Engineer: The surface this minibinder covers runs from a helix and its neighboring loops across several strands of the target, [Ribosomal protein bS18]-alanine N-acetyltransferase from Alphaproteobacteria.

The target sequence is: MTVTLTTGCSADLDGVMNVMGAAFAEEFGEAWTRAQCSGILPMTGVKLLLACTAEQVVGFALYRTVAGDSELLLLAVAPEAQGDGVGRALLEQYIEDSKKNDAESIHLEVRDGNSAVRLYEAAGFQQTNRRKNYYRGRGGAQFDALTFMLSA

The 72-residue starting binder is: MSKESRERREREMERLLEEYVEHAKEPGNKDFARLVLMLLDKVFFEFRDDPYLQRMARRLKKEVREAFFDNL

Predicted structure:
């Protein structure tokens, strides 16, 4: 699968929301709504990075760098594109952008049990905290969030 | 971090979060307001040793709740 990384904007939200719905099962409460994505995109320091085939968006990263603080807000890859290095490519570009913008801290939160934890660990992130019952899923089920920070 | 550098970071973070809160208070932005409350909750964990940011996050959460109720 040939995938190109490109900068996204609000015009790309249809593709972003398709990936969001496919990558995040409703039972875990990880997905953002279109209104949440459209609301945050114009905010200071927010960037959308897309992973695209010739035909469609197959992954995205949404992140923010302000005041030396860089946070990866969402990272998602469509199921049909998983296992092909798309998530790693998005993550590596996010880290590179953060360093170019002189981030003093590079961090994220991820649901305990999300397979992406291995991706973050392989990139040098280390768990620094746990937030009990941070995600609320289908039927009121709750799940912890793990806080990861990139090692200096 | 120098006192000047910490205060600059605090003011930049405050301005950022105020921008989010002002957008959250716009009519019809209920879903975004919920996201902003979550982001403000992160401030309590990430900056738990910073009384300025703690006080600011409490104030801004109250603003979102009051506008959210008033705009419903």
């Amino acid at each position: 699968m040939t995938v190109t990384l490109t900068t996204g904007c609000s015009a790309d939200l249809d593709g972003v929301m398709n990936v969001m719905g496919a990558a995040f099962a409703e039972e875990f409460g990880e997905a953002w709504t279109r209104a949440q994505c459209s609301g945050i995109l114009p905010m200071t320091g927010v960037k959308l990075l897309l992973a695209c085939t010739a035909e469609q968006v197959v992954g995205f990263a949404l992140y923010r760098t302000v005041a030396g603080d860089s946070e990866l807000l969402l990272l998602a890859v469509a199921p049909e594109a998983q296992g092909d290095g798309v998530g790693r490519a998005l993550l590596e570009q996010y880290i590179e952008d953060s360093k170019k913008n002189d981030a003093e801290s590079i961090h994220l939160e991820v649901r305990d049990g999300n397979s992406a934890v291995r991706l973050y660990e392989a990139a040098g992130f280390q768990q620094t905290n746990r937030r009990k019952n941070y995600y609320r899923g289908r039927g009121g089920a709750q799940f912890d969030a793990l806080t990861f920070m990139l090692s200096a | 971090m120098s006192k000047e550098s910490r205060e600059r970071r605090e003011r930049e973070m405050e301005r950022l979060l105020e921008e989010y809160v002002e957008h959250a208070k716009e009519p019809g932005n209920k879903d975004f307001a919920r996201l902003v409350l979550m982001l403000l909750d992160k401030v309590f964990f990430e900056f738990r040793d910073d009384p300025y940011l703690q006080r600011m996050a409490r104030r801004l959460k109250k603003e979102v709740r009051e506008a959210f109720f008033d705009n419903l």

How do they meet?

Analyst: Binder helix 1 lies against the target's Met43, Thr44, Arg64 and Val66, while helix 2 reaches from target Trp32 and Ile40 to a charged patch around Glu71, Glu109 and Arg131. All structures and outcomes here are predictions, with no measured affinities behind them.

Engineer: What happens with binder Glu46 to His, in helix 2?

Analyst: The calculation favors it, and it becomes the best design so far. Glu46 hydrogen-bonds to target His107 but sits near the target's acidic Asp69 and Glu71. Histidine rests against His107 and hydrogen-bonds to target Glu109. Removing a negative charge from this acidic patch probably relieves repulsion.

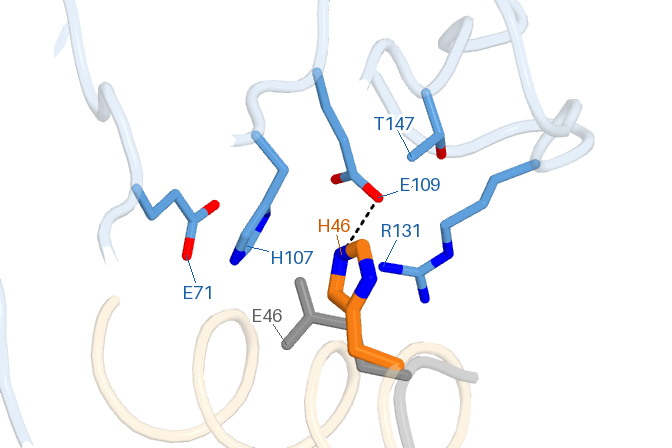
Glu46 to His, with the old side chain in gray, the new in orange, and target residues including Glu71, His107 and Glu109 in blue. Dashes in these pictures mark polar contacts in a single prediction; the discussion ignores those that don't recur across predictions.

Engineer: And its neighbor, Phe45 to His?

Analyst: This is favored too, so both histidines carry forward. Phenylalanine lies against target Asn129 and Arg131, and histidine keeps only the Arg131 contact. Elsewhere, binder Met13 now meets target Val66, and binder His46 meets target Met149. A smaller, polar ring may suit these polar surroundings better.

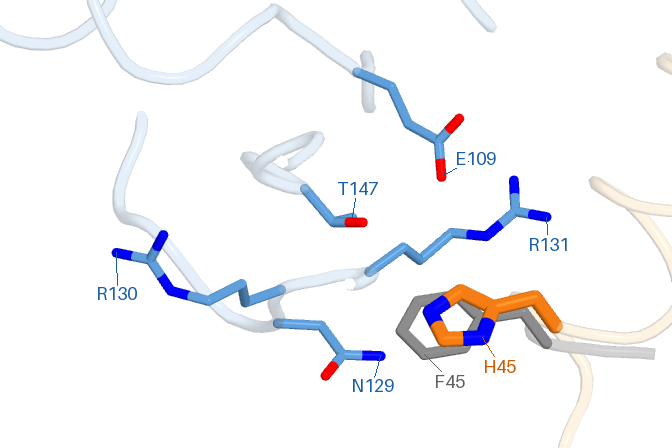
Phe45 to His, beside target Asn129 and Arg131.

Engineer: What about Leu35 to Phe, earlier in that helix?

Analyst: It is strongly disfavored. Either side chain contacts target Trp32, Gln36 and Ile40, but with phenylalanine, binder Asp31 loses its backbone hydrogen bond to Gln36 and binder Met38 leaves Trp32. The ring seems too bulky to fit without disturbing its neighbors.

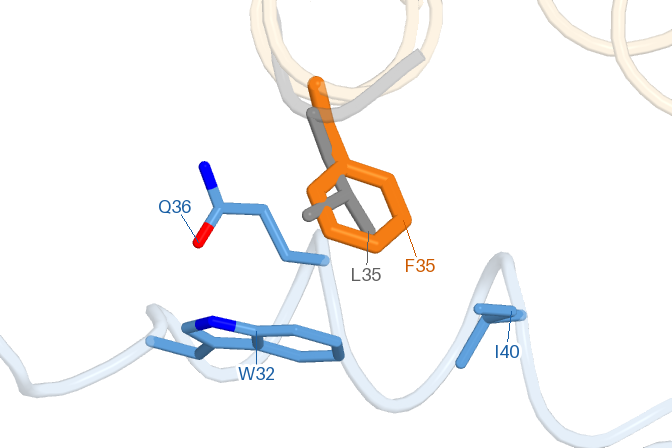
Leu35 to Phe, with target Trp32, Gln36 and Ile40.

Engineer: How does Leu16 to Lys fare, in helix 1?

Analyst: The calculation disfavors it heavily. Leucine sits against target Arg64 and Val66. The lysine variant cannot be placed reliably, so its contacts are unknown. Repulsion from Arg64 is a plausible cause, but only a guess.

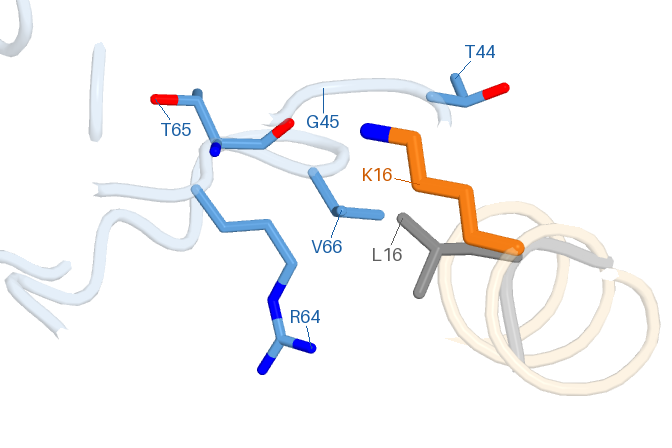
Leu16 to Lys, overlaid on the earlier design's pose near target Thr44, Arg64 and Val66.

Engineer: What does His45 to Lys do?

Analyst: That variant is disfavored by a wide margin. Lysine contacts target Arg131 as histidine does, but brings a positive charge close to it, and binder Met13 loses target Val66. Histidine, being mostly neutral, probably avoids that repulsion.

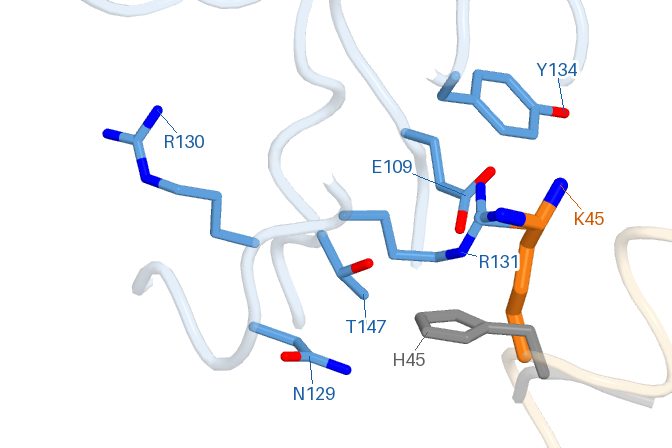
His45 to Lys, near target Glu109, Asn129 and Arg131.

Engineer: And His46 to Tyr?

Analyst: Tyrosine is disfavored. Histidine lies against target His107 and Met149, whereas tyrosine hydrogen-bonds to target Glu71 and His107 and reaches Thr147. Those contacts look useful, but binder Met38 comes away from target Trp32, so accommodating the longer ring may carry a cost farther along the helix.

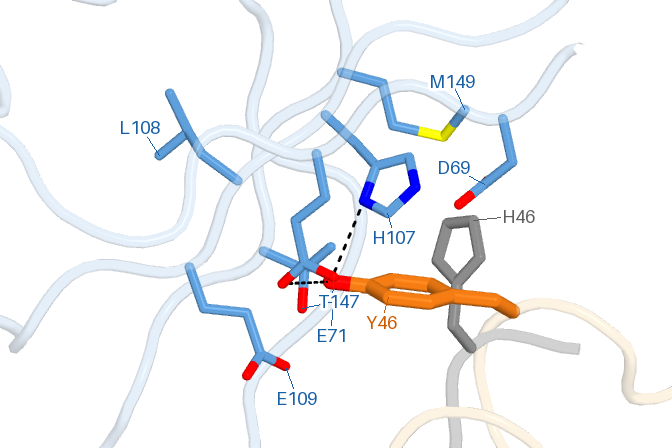
His46 to Tyr, among target Glu71, His107, Thr147 and Met149.

Engineer: Back in helix 1, what comes of Glu12 to Tyr?

Analyst: It is strongly disfavored by the calculation. Glutamate rests on target Ala67. Tyrosine also covers target Val66, which binder Met13 no longer touches, so the ring may be displacing the methionine. New contacts from binder His45 to target Asn129 and binder His46 to target Asp69 apparently do not compensate.

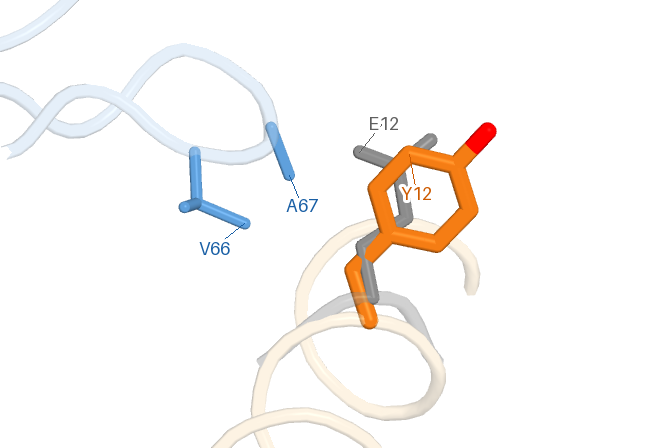
Glu12 to Tyr, beside target Val66 and Ala67.

Engineer: What about Met13 to Lys?

Analyst: This is also heavily disfavored. Nonpolar contact with target Val66 gives way to a hydrogen bond with the target's Ala67 backbone. Binder Arg9 gains polar links to Ala67 and target Glu104, but binder Leu16 and Phe47 lose target Arg64 and Asp69, respectively. The added polar bonds seem a poor substitute for the lost packing.

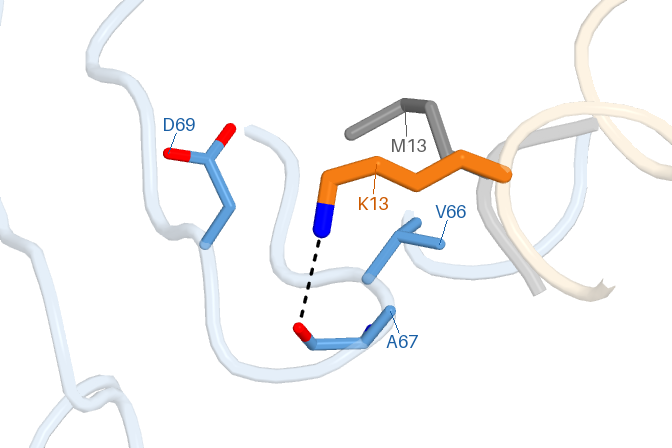
Met13 to Lys, with target Val66, Ala67 and Asp69.

Engineer: How does His23 to Leu compare?

Analyst: The calculation has no real preference, so His23 stays. Both side chains cover target Gly39 and Met43, suggesting that either can fill this space. Elsewhere, binder His46 gains a hydrogen bond to target Asp69, while binder Leu16 loses target Arg64.

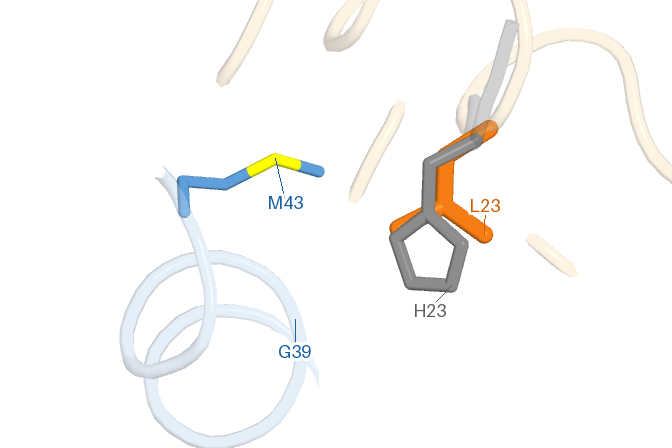
His23 to Leu, next to target Gly39 and Met43.

Engineer: And His46 to Lys?

Analyst: It comes out disfavored. Lysine keeps the contact with target His107 and forms a salt bridge with target Asp69, but gives up target Met149. Charge pairing alone appears insufficient here, and histidine's compact ring may simply fit better.

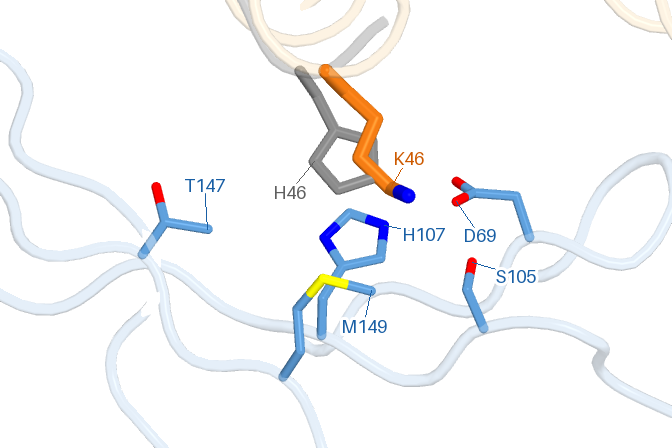
His46 to Lys, near target Asp69, His107 and Met149.

Engineer: What does Asp41 to Glu do, in helix 2?

Analyst: It is neither favored nor disfavored, and Asp41 is retained. Both acids only graze target Arg131 in this comparison, so extra length with the same charge seems to add little.

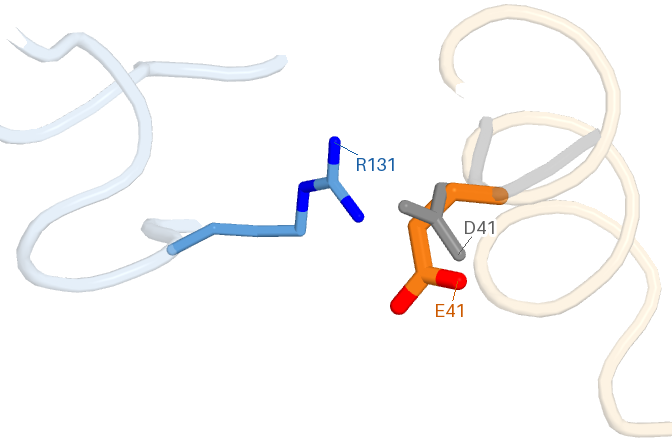
Asp41 to Glu, beside target Arg131.

Engineer: What happens with Met13 to Gly?

Analyst: The calculation strongly disfavors it. Glycine has no side chain to cover target Val66 and only brushes target Ala67. Binder Arg9 again bonds to Ala67 and target Glu104, without rescuing the variant. As with lysine, losing Val66 is a likely cost, and glycine may also loosen the helix.

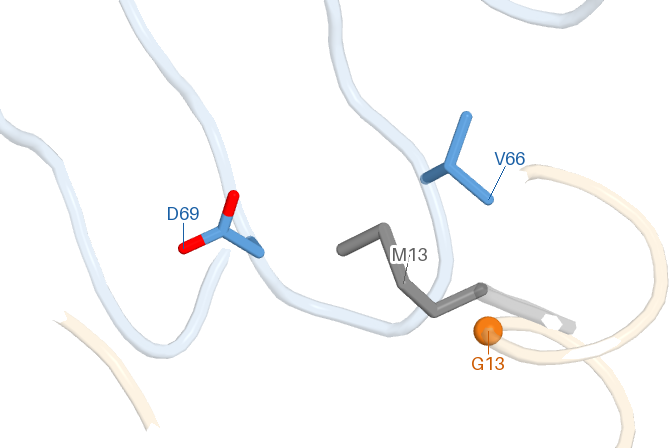
Met13 to Gly, with target Val66 and Asp69.

Engineer: And Arg48 to Thr, in the loop after helix 2?

Analyst: The result is about level, so Arg48 remains. Arginine makes only glancing contact with target Asn129, and threonine has no lasting contact at all. This position appears peripheral to the interface.

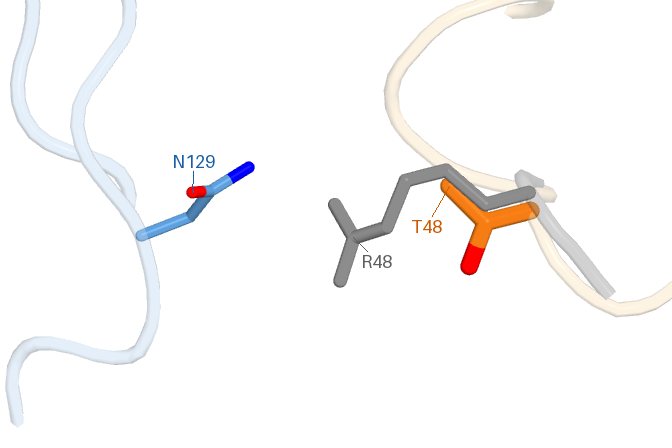
Arg48 to Thr, near target Asn129.

Engineer: How does Leu16 to Asn fare?

Analyst: The calculation favors it, and Asn16 joins the two histidines in the best design so far. Where leucine only leans on target Arg64 and Val66, asparagine keeps Val66 and hydrogen-bonds to Arg64 and the target's Thr44 backbone. Binder Tyr20 also bonds to that backbone, while binder Asp31 and Phe32 gain target Ala35 and Met43, respectively. A short, neutral amide can both donate and accept hydrogen bonds, so it probably satisfies polar groups that leucine cannot.

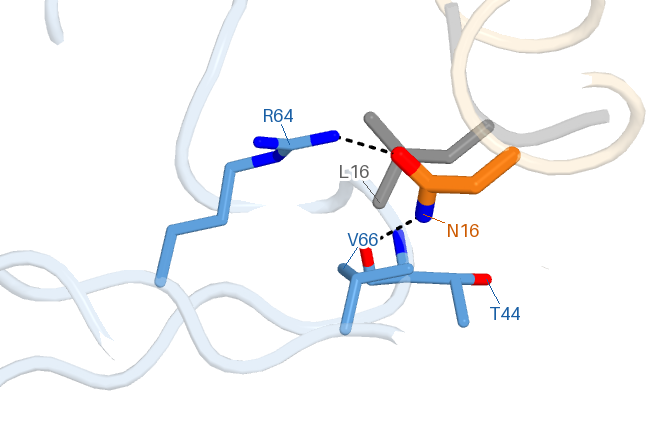
Leu16 to Asn, among target Thr44, Arg64 and Val66.

Engineer: With Asn16 in place, what does Leu35 to Phe do?

Analyst: Once more it is strongly disfavored. The ring keeps target Trp32 and Ile40 but drops leucine's contact with Gln36. Binder Asp31 loses target Ala35, binder Met38 loses Trp32, and binder Lys42 loses its hydrogen bond to target Tyr134. Similar losses in both backgrounds suggest a local size limit.

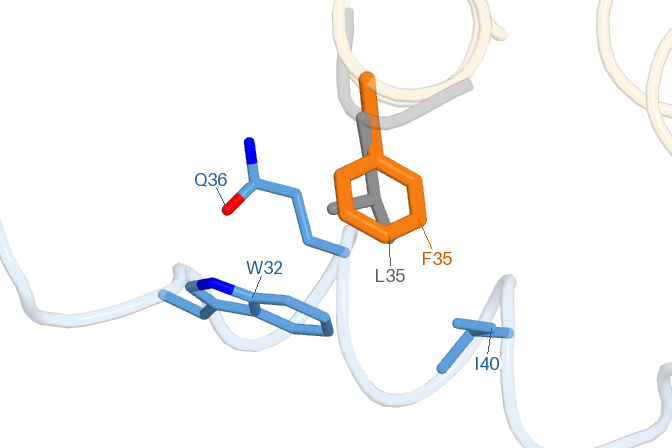
Leu35 to Phe, beside target Trp32, Gln36 and Ile40.

Engineer: And Asn16 to Phe?

Analyst: That change is disfavored. Phenylalanine touches target Thr44, Arg64 and Val66, but its ring cannot make the amide's hydrogen bonds. Binder Tyr20 also loses its bonds to Thr44 and Arg64, as does binder Lys42 to target Tyr134. This supports the idea that polar pairing matters more here than bulk.

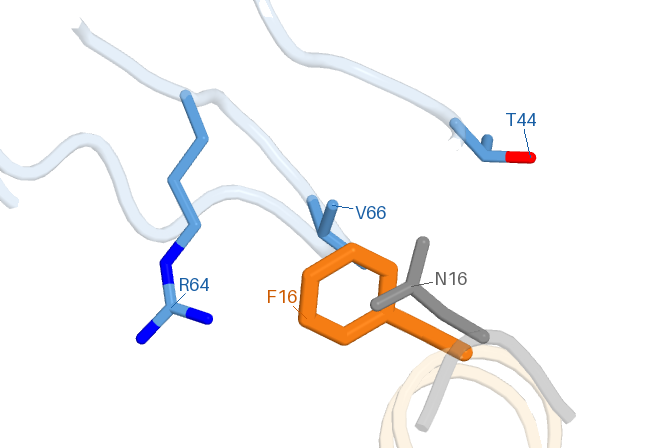
Asn16 to Phe, with target Thr44, Arg64 and Val66.

Engineer: What about Asp31 to Glu, early in helix 2?

Analyst: The calculation rates them about equally, so Asp31 stays. Glutamate keeps the contact with target Ala35, while the backbone hydrogen bond to target Gln36 disappears. That bond may matter little by itself.

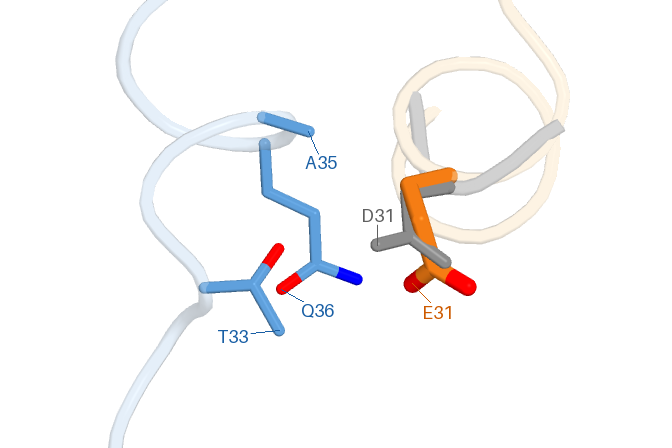
Asp31 to Glu, near target Thr33, Ala35 and Gln36.

Engineer: What comes of Glu19 to Arg, in helix 1?

Analyst: It is disfavored by a large margin. Glutamate lies against target Met43 and hydrogen-bonds to both the backbone and side chain of target Thr44. Arginine holds no stable contact, and the binder shifts, losing the links from its Met13, Tyr20 and Phe32 to target Val66, Thr44 and Met43, respectively. The carboxylate probably anchors the helix by accepting hydrogen bonds, which arginine's side chain cannot do.

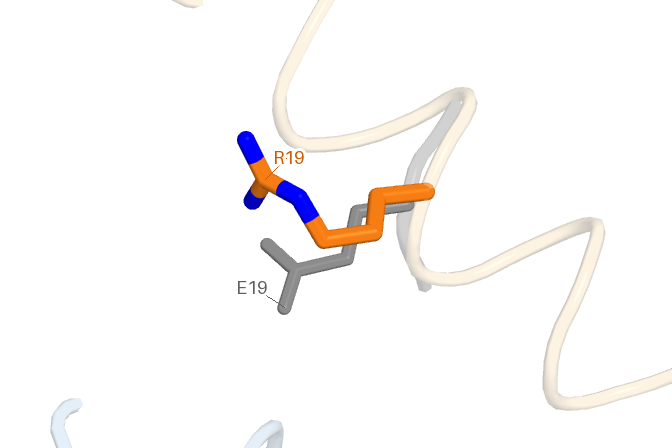
Glu19 to Arg, with the old binder overlaid on the new pose and no target residue near enough to draw.

Engineer: Which design is best overall?

Analyst: The one combining Glu46 to His, Phe45 to His and Leu16 to Asn. The calculation strongly favors it over the start, and its interface is predicted with confidence.

Its sequence is: MSKESRERREREMERNLEEYVEHAKEPGNKDFARLVLMLLDKVFHHFRDDPYLQRMARRLKKEVREAFFDNL

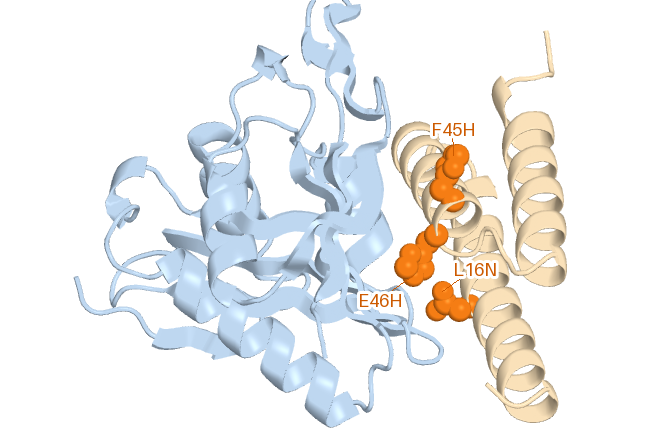
The whole final complex, with the target in pale blue, the binder in pale orange and side chains that differ from the start as orange spheres.

Engineer: So what does this target want from a binder?

Analyst: Along binder helix 1, the predictions favor a nonpolar side chain such as Met13 on target Val66, a small neutral amide at 16 between target Thr44 and Arg64, and Glu19 accepting hydrogen bonds from Thr44. Along helix 2, they favor a leucine-sized group at 35 against target Trp32 and Ile40, and compact polar rings at 45 and 46, facing target Arg131 and His107. Binder Tyr20, Phe32, Met38 and Lys42 also contribute to the modelled interface, the last through salt bridges to target Glu71 and Glu109, though no variant tests them directly.

Binder positions 23, 31, 41 and 48 tolerate the changes tried. The predictions argue against large aromatic rings at 12, 16, 35 and 46, positive charge at 13, 16, 19 and 45, glycine at 13, and either glutamate or lysine at 46. They tend to favor side chains that match the local chemistry while leaving their neighbors' contacts intact.